# Surface Mutations in a Minibinder Against a WhiB Family Regulator

The target is a WhiB family transcriptional regulator from *Scardovia wiggsiae*, possibly one domain of it. WhiB proteins are actinobacterial regulators that typically carry an iron-sulfur cluster.

Target sequence: MTSFRKTSAVRGKGSSVMAWQEAARCRGLSARRADELFFAERPTRSGTAQAVLFCHQCPVRCECAALGLAYSFEQGIFGGLPFYARKALRVLFYERVEVDHRAFERAAVRDRFVAFRDFIDKDPEVLVEAVVKGREDAHAAQRRRQATQPVQRVSRVPVGESVPMGAQGILF

The binder is an 81-residue minibinder, which presents two helices and part of a strand to the target.

Starting design: MKTYLLIFEVEVNGKTYRVEVEYTGKMSMIRNAFRAVDKLAKRNNLSDDDAFEIMYLIMKKTSKPGGESVKIKPKNKIKEQ

The site poses a mixed chemical problem. Target aromatics F39, Y71, F73, F78, F113 and F172 offer greasy surface, extended by V17, M18 and I170. Arginines R27, R32, R110 and R112 lie among them, with D35 as a nearby acid. A binder must therefore bury hydrophobic surface without stranding charge. All structures and binding effects here are computed by a model; none is measured.

## 1. Mutant S28->A, F34->Y, M59->S

This mutant changes S28 and F34 on binder helix 1 and M59 on helix 2. It is far inferior to the parent by the score, so the starting design remains the parent. M59 packs against target Y71, F73 and F172; S59 keeps the first two but loses F172. Y34 retains M18 and Q21 but gives up L67, while position 28 only grazes A31 either way. A likely contributor is the loss of hydrophobic bulk at 59, though the three mutations are not separated.

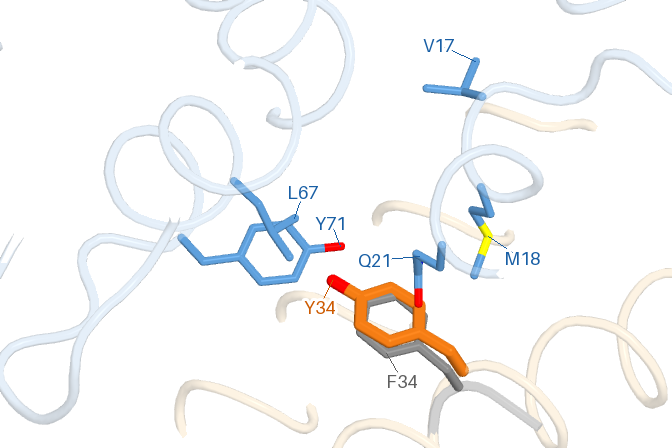
Close-up of F34->Y, with the old side chain gray, the new one orange and target residues V17, M18, Q21, L67 and Y71 blue. Each close-up shows one of several predicted models, with close polar atoms joined by dashes; some don't hold up in repeat predictions, and the text doesn't count them.

## 2. Mutant F34->Y, Y56->F, E68->L

Here F34 on helix 1, Y56 on helix 2 and E68 in a C-terminal loop are replaced together. Predicted binding is weaker, and the parent is unchanged. Y34 again loses target L67. F56 keeps the contacts of Y56 with Y71 and V109, and position 68 has no stable target contact before or after. The binder also shifts in its modelled pose, and the backbone of F52 loses its hydrogen bond to target Y71. The added hydroxyl at 34 may sit poorly in a greasy spot, but the shift prevents a firm assignment.

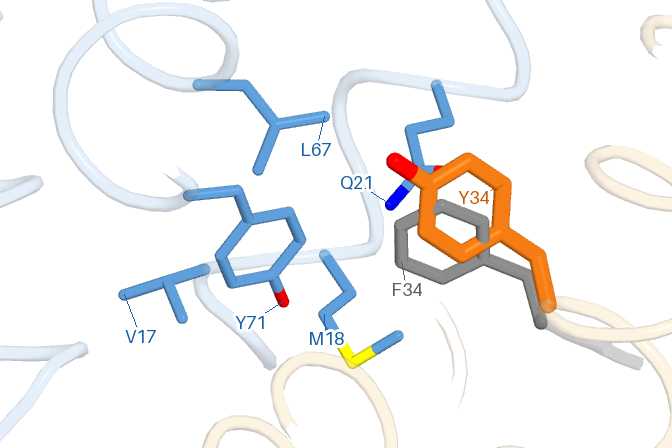
Close-up of F34->Y, with target residues V17, M18, Q21, L67 and Y71.

## 3. Mutant M27->L, R35->E, M55->H

Two helix 1 residues, M27 and R35, and one helix 2 residue, M55, are mutated. The combination is expected to enhance affinity, and all three mutations are carried into the new parent. M27 packs on target A34, D35 and F39; L27 packs on C26, A34, F38 and F39, and its backbone still hydrogen-bonds to D35. E35 comes only loosely near R27. M55 touches Y71 alone, whereas H55 packs on M18 and Y71 and hydrogen-bonds to Y71. Elsewhere, M1 gains R32, and I30 exchanges F39 for F78. Broader hydrophobic contact at 27 and a polar partner for Y71 plausibly both help, but their shares are unknown.

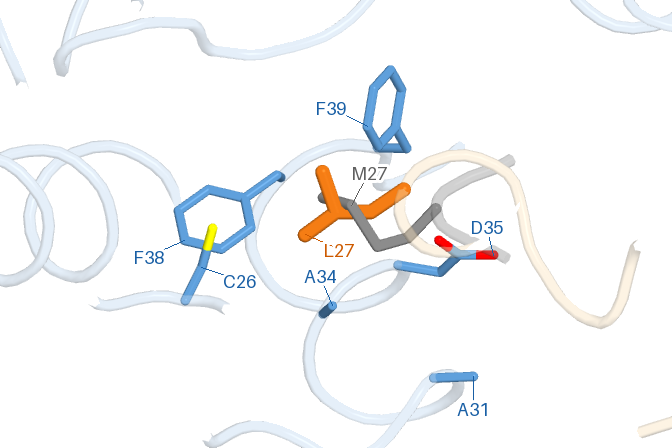
Close-up of M27->L, with target residues C26, A31, A34, D35, F38 and F39.

## 4. Mutant I30->S, F34->L, P65->K

I30 and F34 face the target from helix 1, and P65 lies in the loop after helix 2. Replacing them is predicted to be deleterious, so the parent stands. I30 packs on target F78, while S30 hydrogen-bonds to Q21 instead. L34 keeps M18 but loses Q21, and K65 no longer reaches G169. The pose shifts, bringing new side-chain hydrogen bonds from D48 to the backbone of G14 and from K60 to the backbone of Y71. These polar gains seemingly do not repay the lost hydrophobic contact, although no single mutation can be blamed.

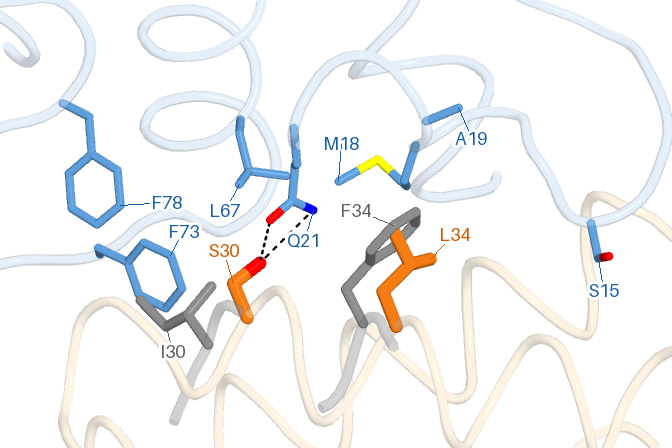
Close-up of F34->L and I30->S, with target residues S15, M18, A19, Q21, L67, F73 and F78.

## 5. Mutant L27->M, I30->Q, H55->M

Positions 27 and 55 return to methionine, and I30 on helix 1 becomes glutamine. The predicted effect is strongly negative; L27, I30 and H55 all stay in the parent. M27 loses target C26 and F38 but keeps A34, F39 and the backbone hydrogen bond to D35. Q30 only skims F78 and its neighbors. M55 retains Y71 but loses M18 and the hydrogen bond. The pose moves too, and M1 drops R32. A polar amide beside aromatic F78 is a plausible liability, but the two reversions could matter as much.

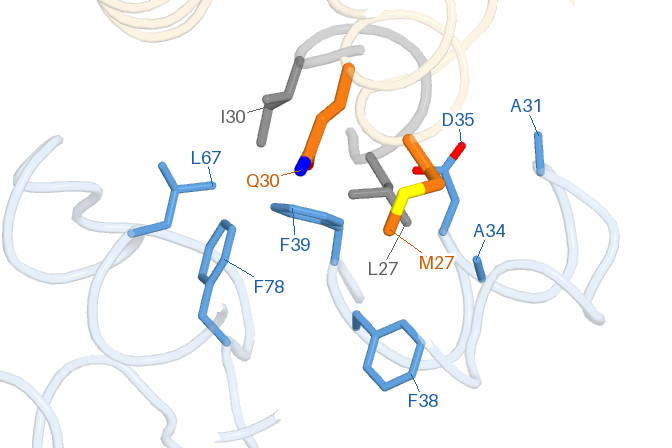
Close-up of L27->M and I30->Q, with target residues A31, A34, D35, F38, F39, L67 and F78.

## 6. Mutant Y23->E, F34->Y, F52->I

This mutant alters Y23 on strand 2, F34 on helix 1 and F52 on helix 2. It scores far below the parent, which is retained. In the parent, Y23 has no stable target contact and F34 packs on M18 and Q21. F52 is the hub, touching V17, M18, L67, Y71, V109, R110 and F113. The model finds no trustworthy placement for the mutant, so its new contacts cannot be read. Isoleucine is smaller than phenylalanine and lacks its ring, which may leave this pocket poorly filled.

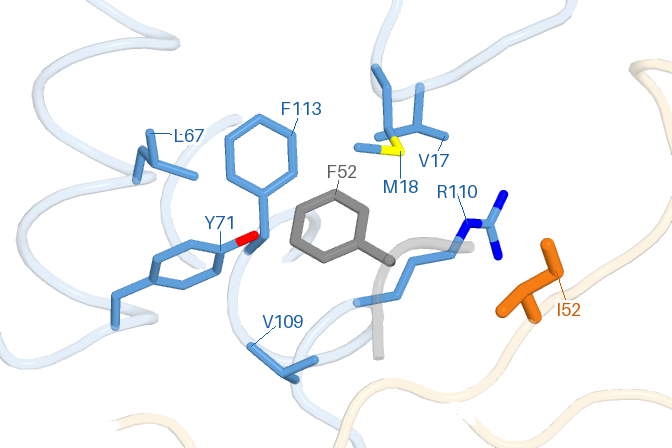
Close-up of F52->I laid onto the earlier design's pose, with target residues V17, M18, L67, Y71, V109, R110 and F113.

## 7. Mutant R31->L, F34->G, N44->L

R31 and F34 sit on the target-facing side of helix 1, and N44 lies near its end. Together their replacements are expected to enhance affinity by a large margin, and all three enter the new parent. R31 packs on target R27 despite their like charges; L31 packs on both Q21 and R27. G34 merely grazes M18 and Q21, which F34 had packed against. Position 44 has no stable target contact in either version. I30 regains F39, and the D38 side chain hydrogen-bonds to the backbone of V17. Relief of the repulsion at R27 is a reasonable partial explanation, but the effects of G34 and L44 are not isolated.

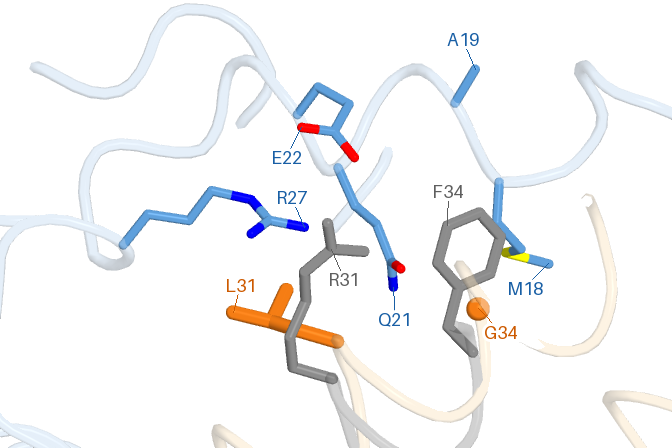
Close-up of R31->L and F34->G, with target residues M18, A19, Q21, E22 and R27.

## 8. Mutant Y56->W, S63->A, K71->A

Y56 and S63 lie on helix 2, and binder K71 is in the C-terminal tail. The mutations are predicted to be neutral, and the parent is kept. W56 packs on target Y71 and V109 just as Y56 does, and A63 preserves the contacts of S63 with F73 and F172. Position 71 of the binder touches nothing stably. The only listed loss is the side-chain hydrogen bond from K60 to the backbone of target Y71. Preserved packing fits the unchanged prediction.

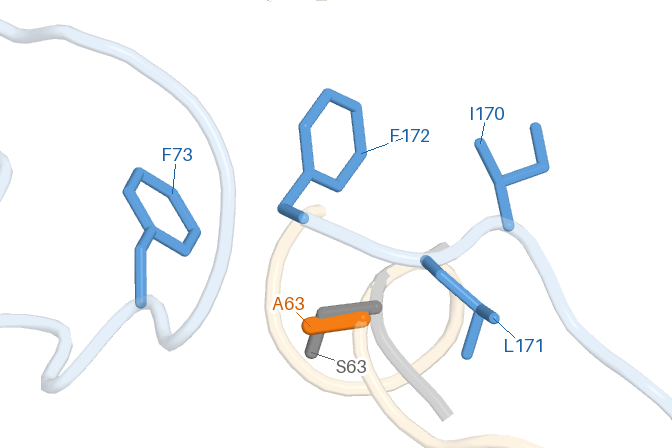
Close-up of S63->A, with target residues F73, I170, L171 and F172.

## 9. Mutant T24->S, G34->A, F52->T

The sites are T24 in the loop before helix 1, G34 within that helix, and F52 on helix 2. Predicted binding is much weaker, so none of the changes is adopted. T52 keeps target V17, V109 and R110 but loses M18, Y71 and F113. S24 only brushes A31, which T24 packs against. A34 packs on M18. M1 also loses A31 and R32, and I30 loses F39. Swapping a large aromatic for a small, partly polar side chain at 52 probably contributes.

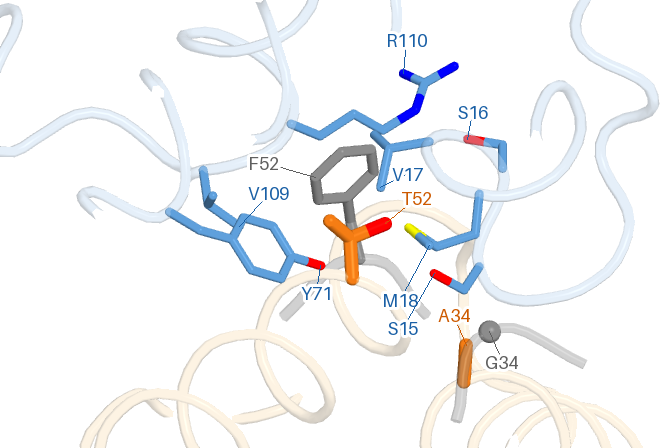
Close-up of F52->T and G34->A, with target residues S15, S16, V17, M18, Y71, V109 and R110.

## 10. Mutant L27->H, D49->S, A51->S

L27 belongs to helix 1, while D49 and A51 belong to helix 2. By the score this mutant is far inferior, and the parent persists. In the parent, L27 packs on target C26 and A34 with its backbone hydrogen-bonded to D35, D49 forms a salt bridge with R110, and A51 packs on V17. No reliable pose emerges for the mutant. Serine at 49 cannot supply the negative charge that pairs with R110, a possible cost alongside the more polar residues at 27 and 51.

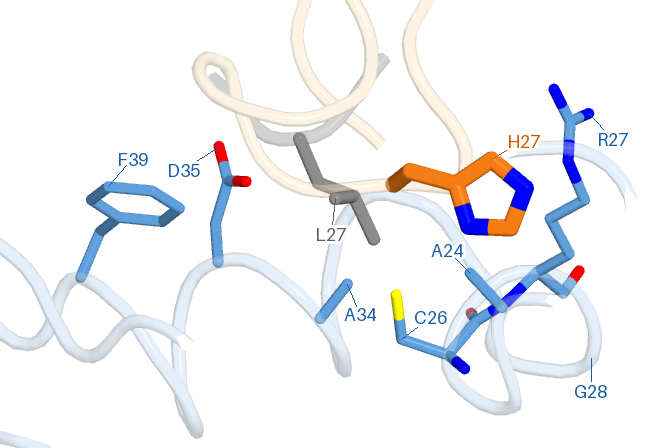
Close-up of L27->H laid onto the earlier design's pose, with target residues A24, C26, R27, G28, A34, D35 and F39.

## 11. Mutant L31->F, D38->N, K64->V

Two helix 1 positions, 31 and 38, change along with K64 in the loop after helix 2. The predicted effect is negligible, and the parent carries on. F31 keeps target Q21 and R27 and adds A24 and C26. The side chain of D38 hydrogen-bonds to the backbone of V17, M18 and A19; N38 keeps the first two. K64 barely meets L171, and V64 has no stable contact. Asparagine remains polar enough to hydrogen-bond, consistent with a mild effect at 38.

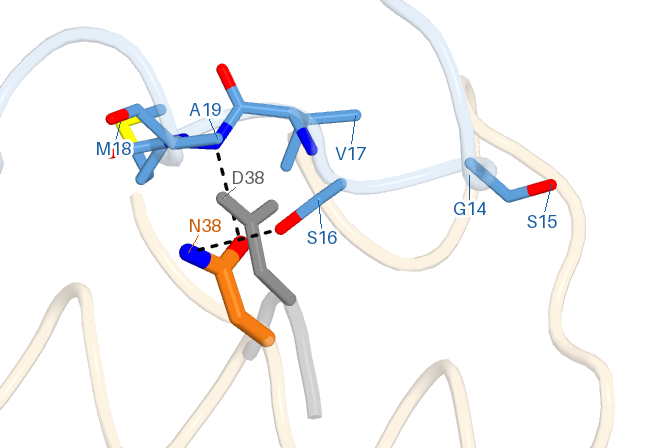
Close-up of D38->N, with target residues G14, S15, S16, V17, M18 and A19.

## 12. Mutant L31->D, L46->R, K60->R

This set covers L31 on helix 1, L46 in the loop between the helices, and K60 on helix 2. It is expected to reduce affinity severely, leaving the parent in place. L31 packs on target Q21 and R27, L46 has no stable contact, and the K60 side chain hydrogen-bonds to the backbone of Y71. The mutant yields no dependable pose. An aspartate near R27 might have been thought favorable by charge, so the parent's contacts do not explain the size of the drop.

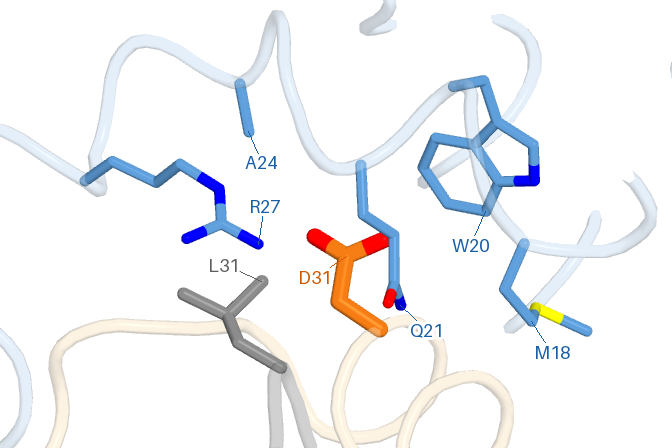
Close-up of L31->D laid onto the earlier design's pose, with target residues M18, W20, Q21, A24 and R27.

## 13. Mutant K42->Y, D48->W, K64->N

K42 lies late in helix 1, D48 early in helix 2, and K64 in the following loop. Taken together, the mutations leave predicted affinity essentially unchanged, and the parent is not replaced. D48 packs on target V17 and R110 and forms a salt bridge with R110. W48 gives up that bridge but packs on S15, V17 and R110, and its side chain hydrogen-bonds to the backbone of S16. Positions 42 and 64 lose only marginal contacts. The tryptophan's larger surface may offset the missing charge pair.

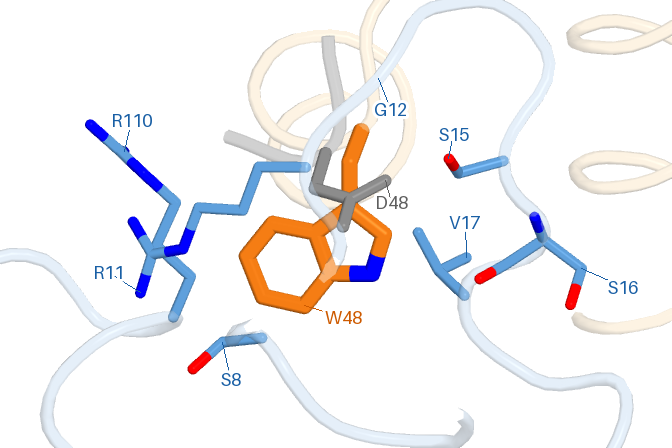
Close-up of D48->W, with target residues S8, R11, G12, S15, S16, V17 and R110.

## 14. Mutant K26->H, L31->M, L46->V

K26 and L31 are on helix 1, and L46 is in the loop between the helices. This mutant is predicted to perform on a par with the parent, which is retained. H26 keeps the backbone hydrogen bond to target D35 and packing on F39 and F172, while its side chain adds hydrogen bonds to D35 and the backbone of L171. M31 still packs on Q21 and R27. Position 46 makes no stable contact. The conserved packing suits a neutral result, though the extra hydrogen bonds bring no visible gain.

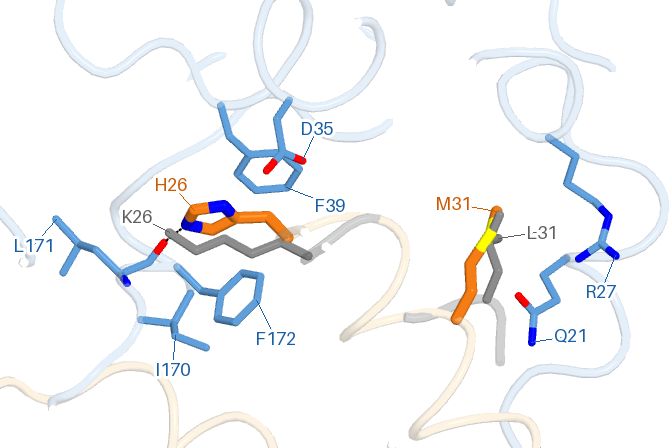
Close-up of K26->H and L31->M, with target residues Q21, R27, D35, F39, I170, L171 and F172.

## 15. Mutant A51->I, M59->Y, S63->E

All three sites are on helix 2, facing the target. The mutant is predicted to be strongly deleterious, and the parent is unaltered. A51 packs on target V17, M59 on Y71, F73 and F172, and S63 on F73 and F172. The model again gives no credible pose. A charged glutamate facing two phenylalanines is a plausible problem, while the bulkier residues at 51 and 59 may also interfere.

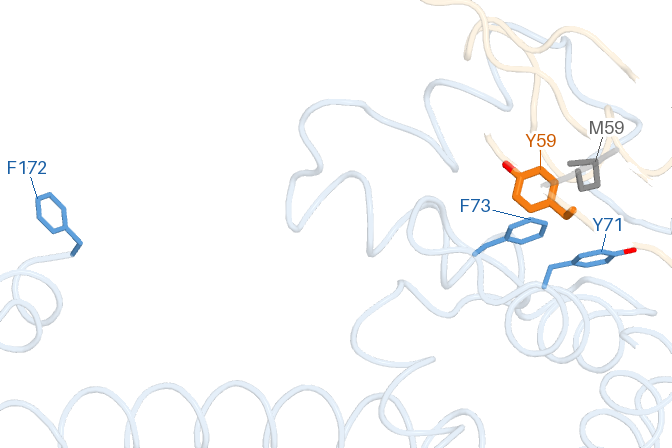
Close-up of M59->Y, with target residues Y71, F73 and F172.

## The best design

The best design is the parent established by R31->L, F34->G and N44->L, built on M27->L, R35->E and M55->H. It is far superior to the starting design by the score, and its modelled interface is confident.

Final design: MKTYLLIFEVEVNGKTYRVEVEYTGKLSMILNAGEAVDKLAKRLNLSDDDAFEIHYLIMKKTSKPGGESVKIKPKNKIKEQ

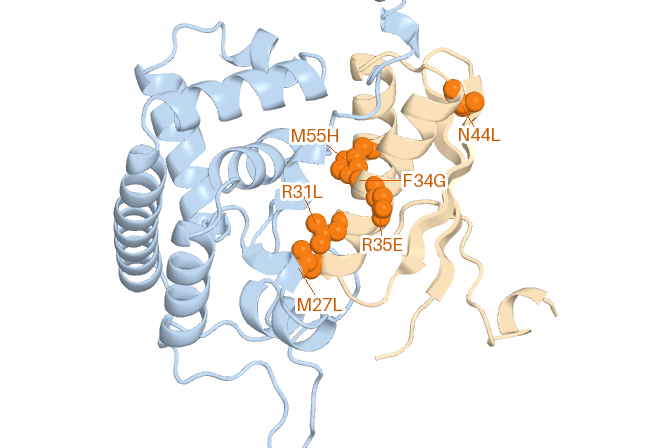
The whole final complex, with the target pale blue, the binder pale orange and the side chains that differ from the start shown as orange spheres.

## What this target wants from a binder

The predictions favor a hydrophobic core flanked by selective polar contacts. F52 is the central anchor, contacting target V17, M18, Y71, V109, R110 and F113; both replacements, isoleucine and threonine, occur in much weaker mutants. M59 likewise appears best left as a flexible hydrophobic residue against Y71, F73 and F172. I30 should probably stay greasy near F39 and F78, and leucine is the favored choice at 27.

Position 31 gives the clearest pattern. Leucine, phenylalanine and methionine are all compatible with the best predictions, whereas arginine and aspartate appear in weaker designs. An uncharged hydrophobic residue is favored beside target R27. At 34, glycine belongs to the best design, but its own contribution is unproven.

Polar groups are useful at the edges. H55 meets Y71, D49 pairs with R110, and D38 or N38 can bond to the target backbone near V17. Positions 26, 48 and 56 tolerate K or H, D or W, and Y or W, respectively. The predictions advise against placing charge or small polar groups among the target's aromatics, and against like charge beside its arginines. Because mutations were tested in groups, most of these preferences remain provisional.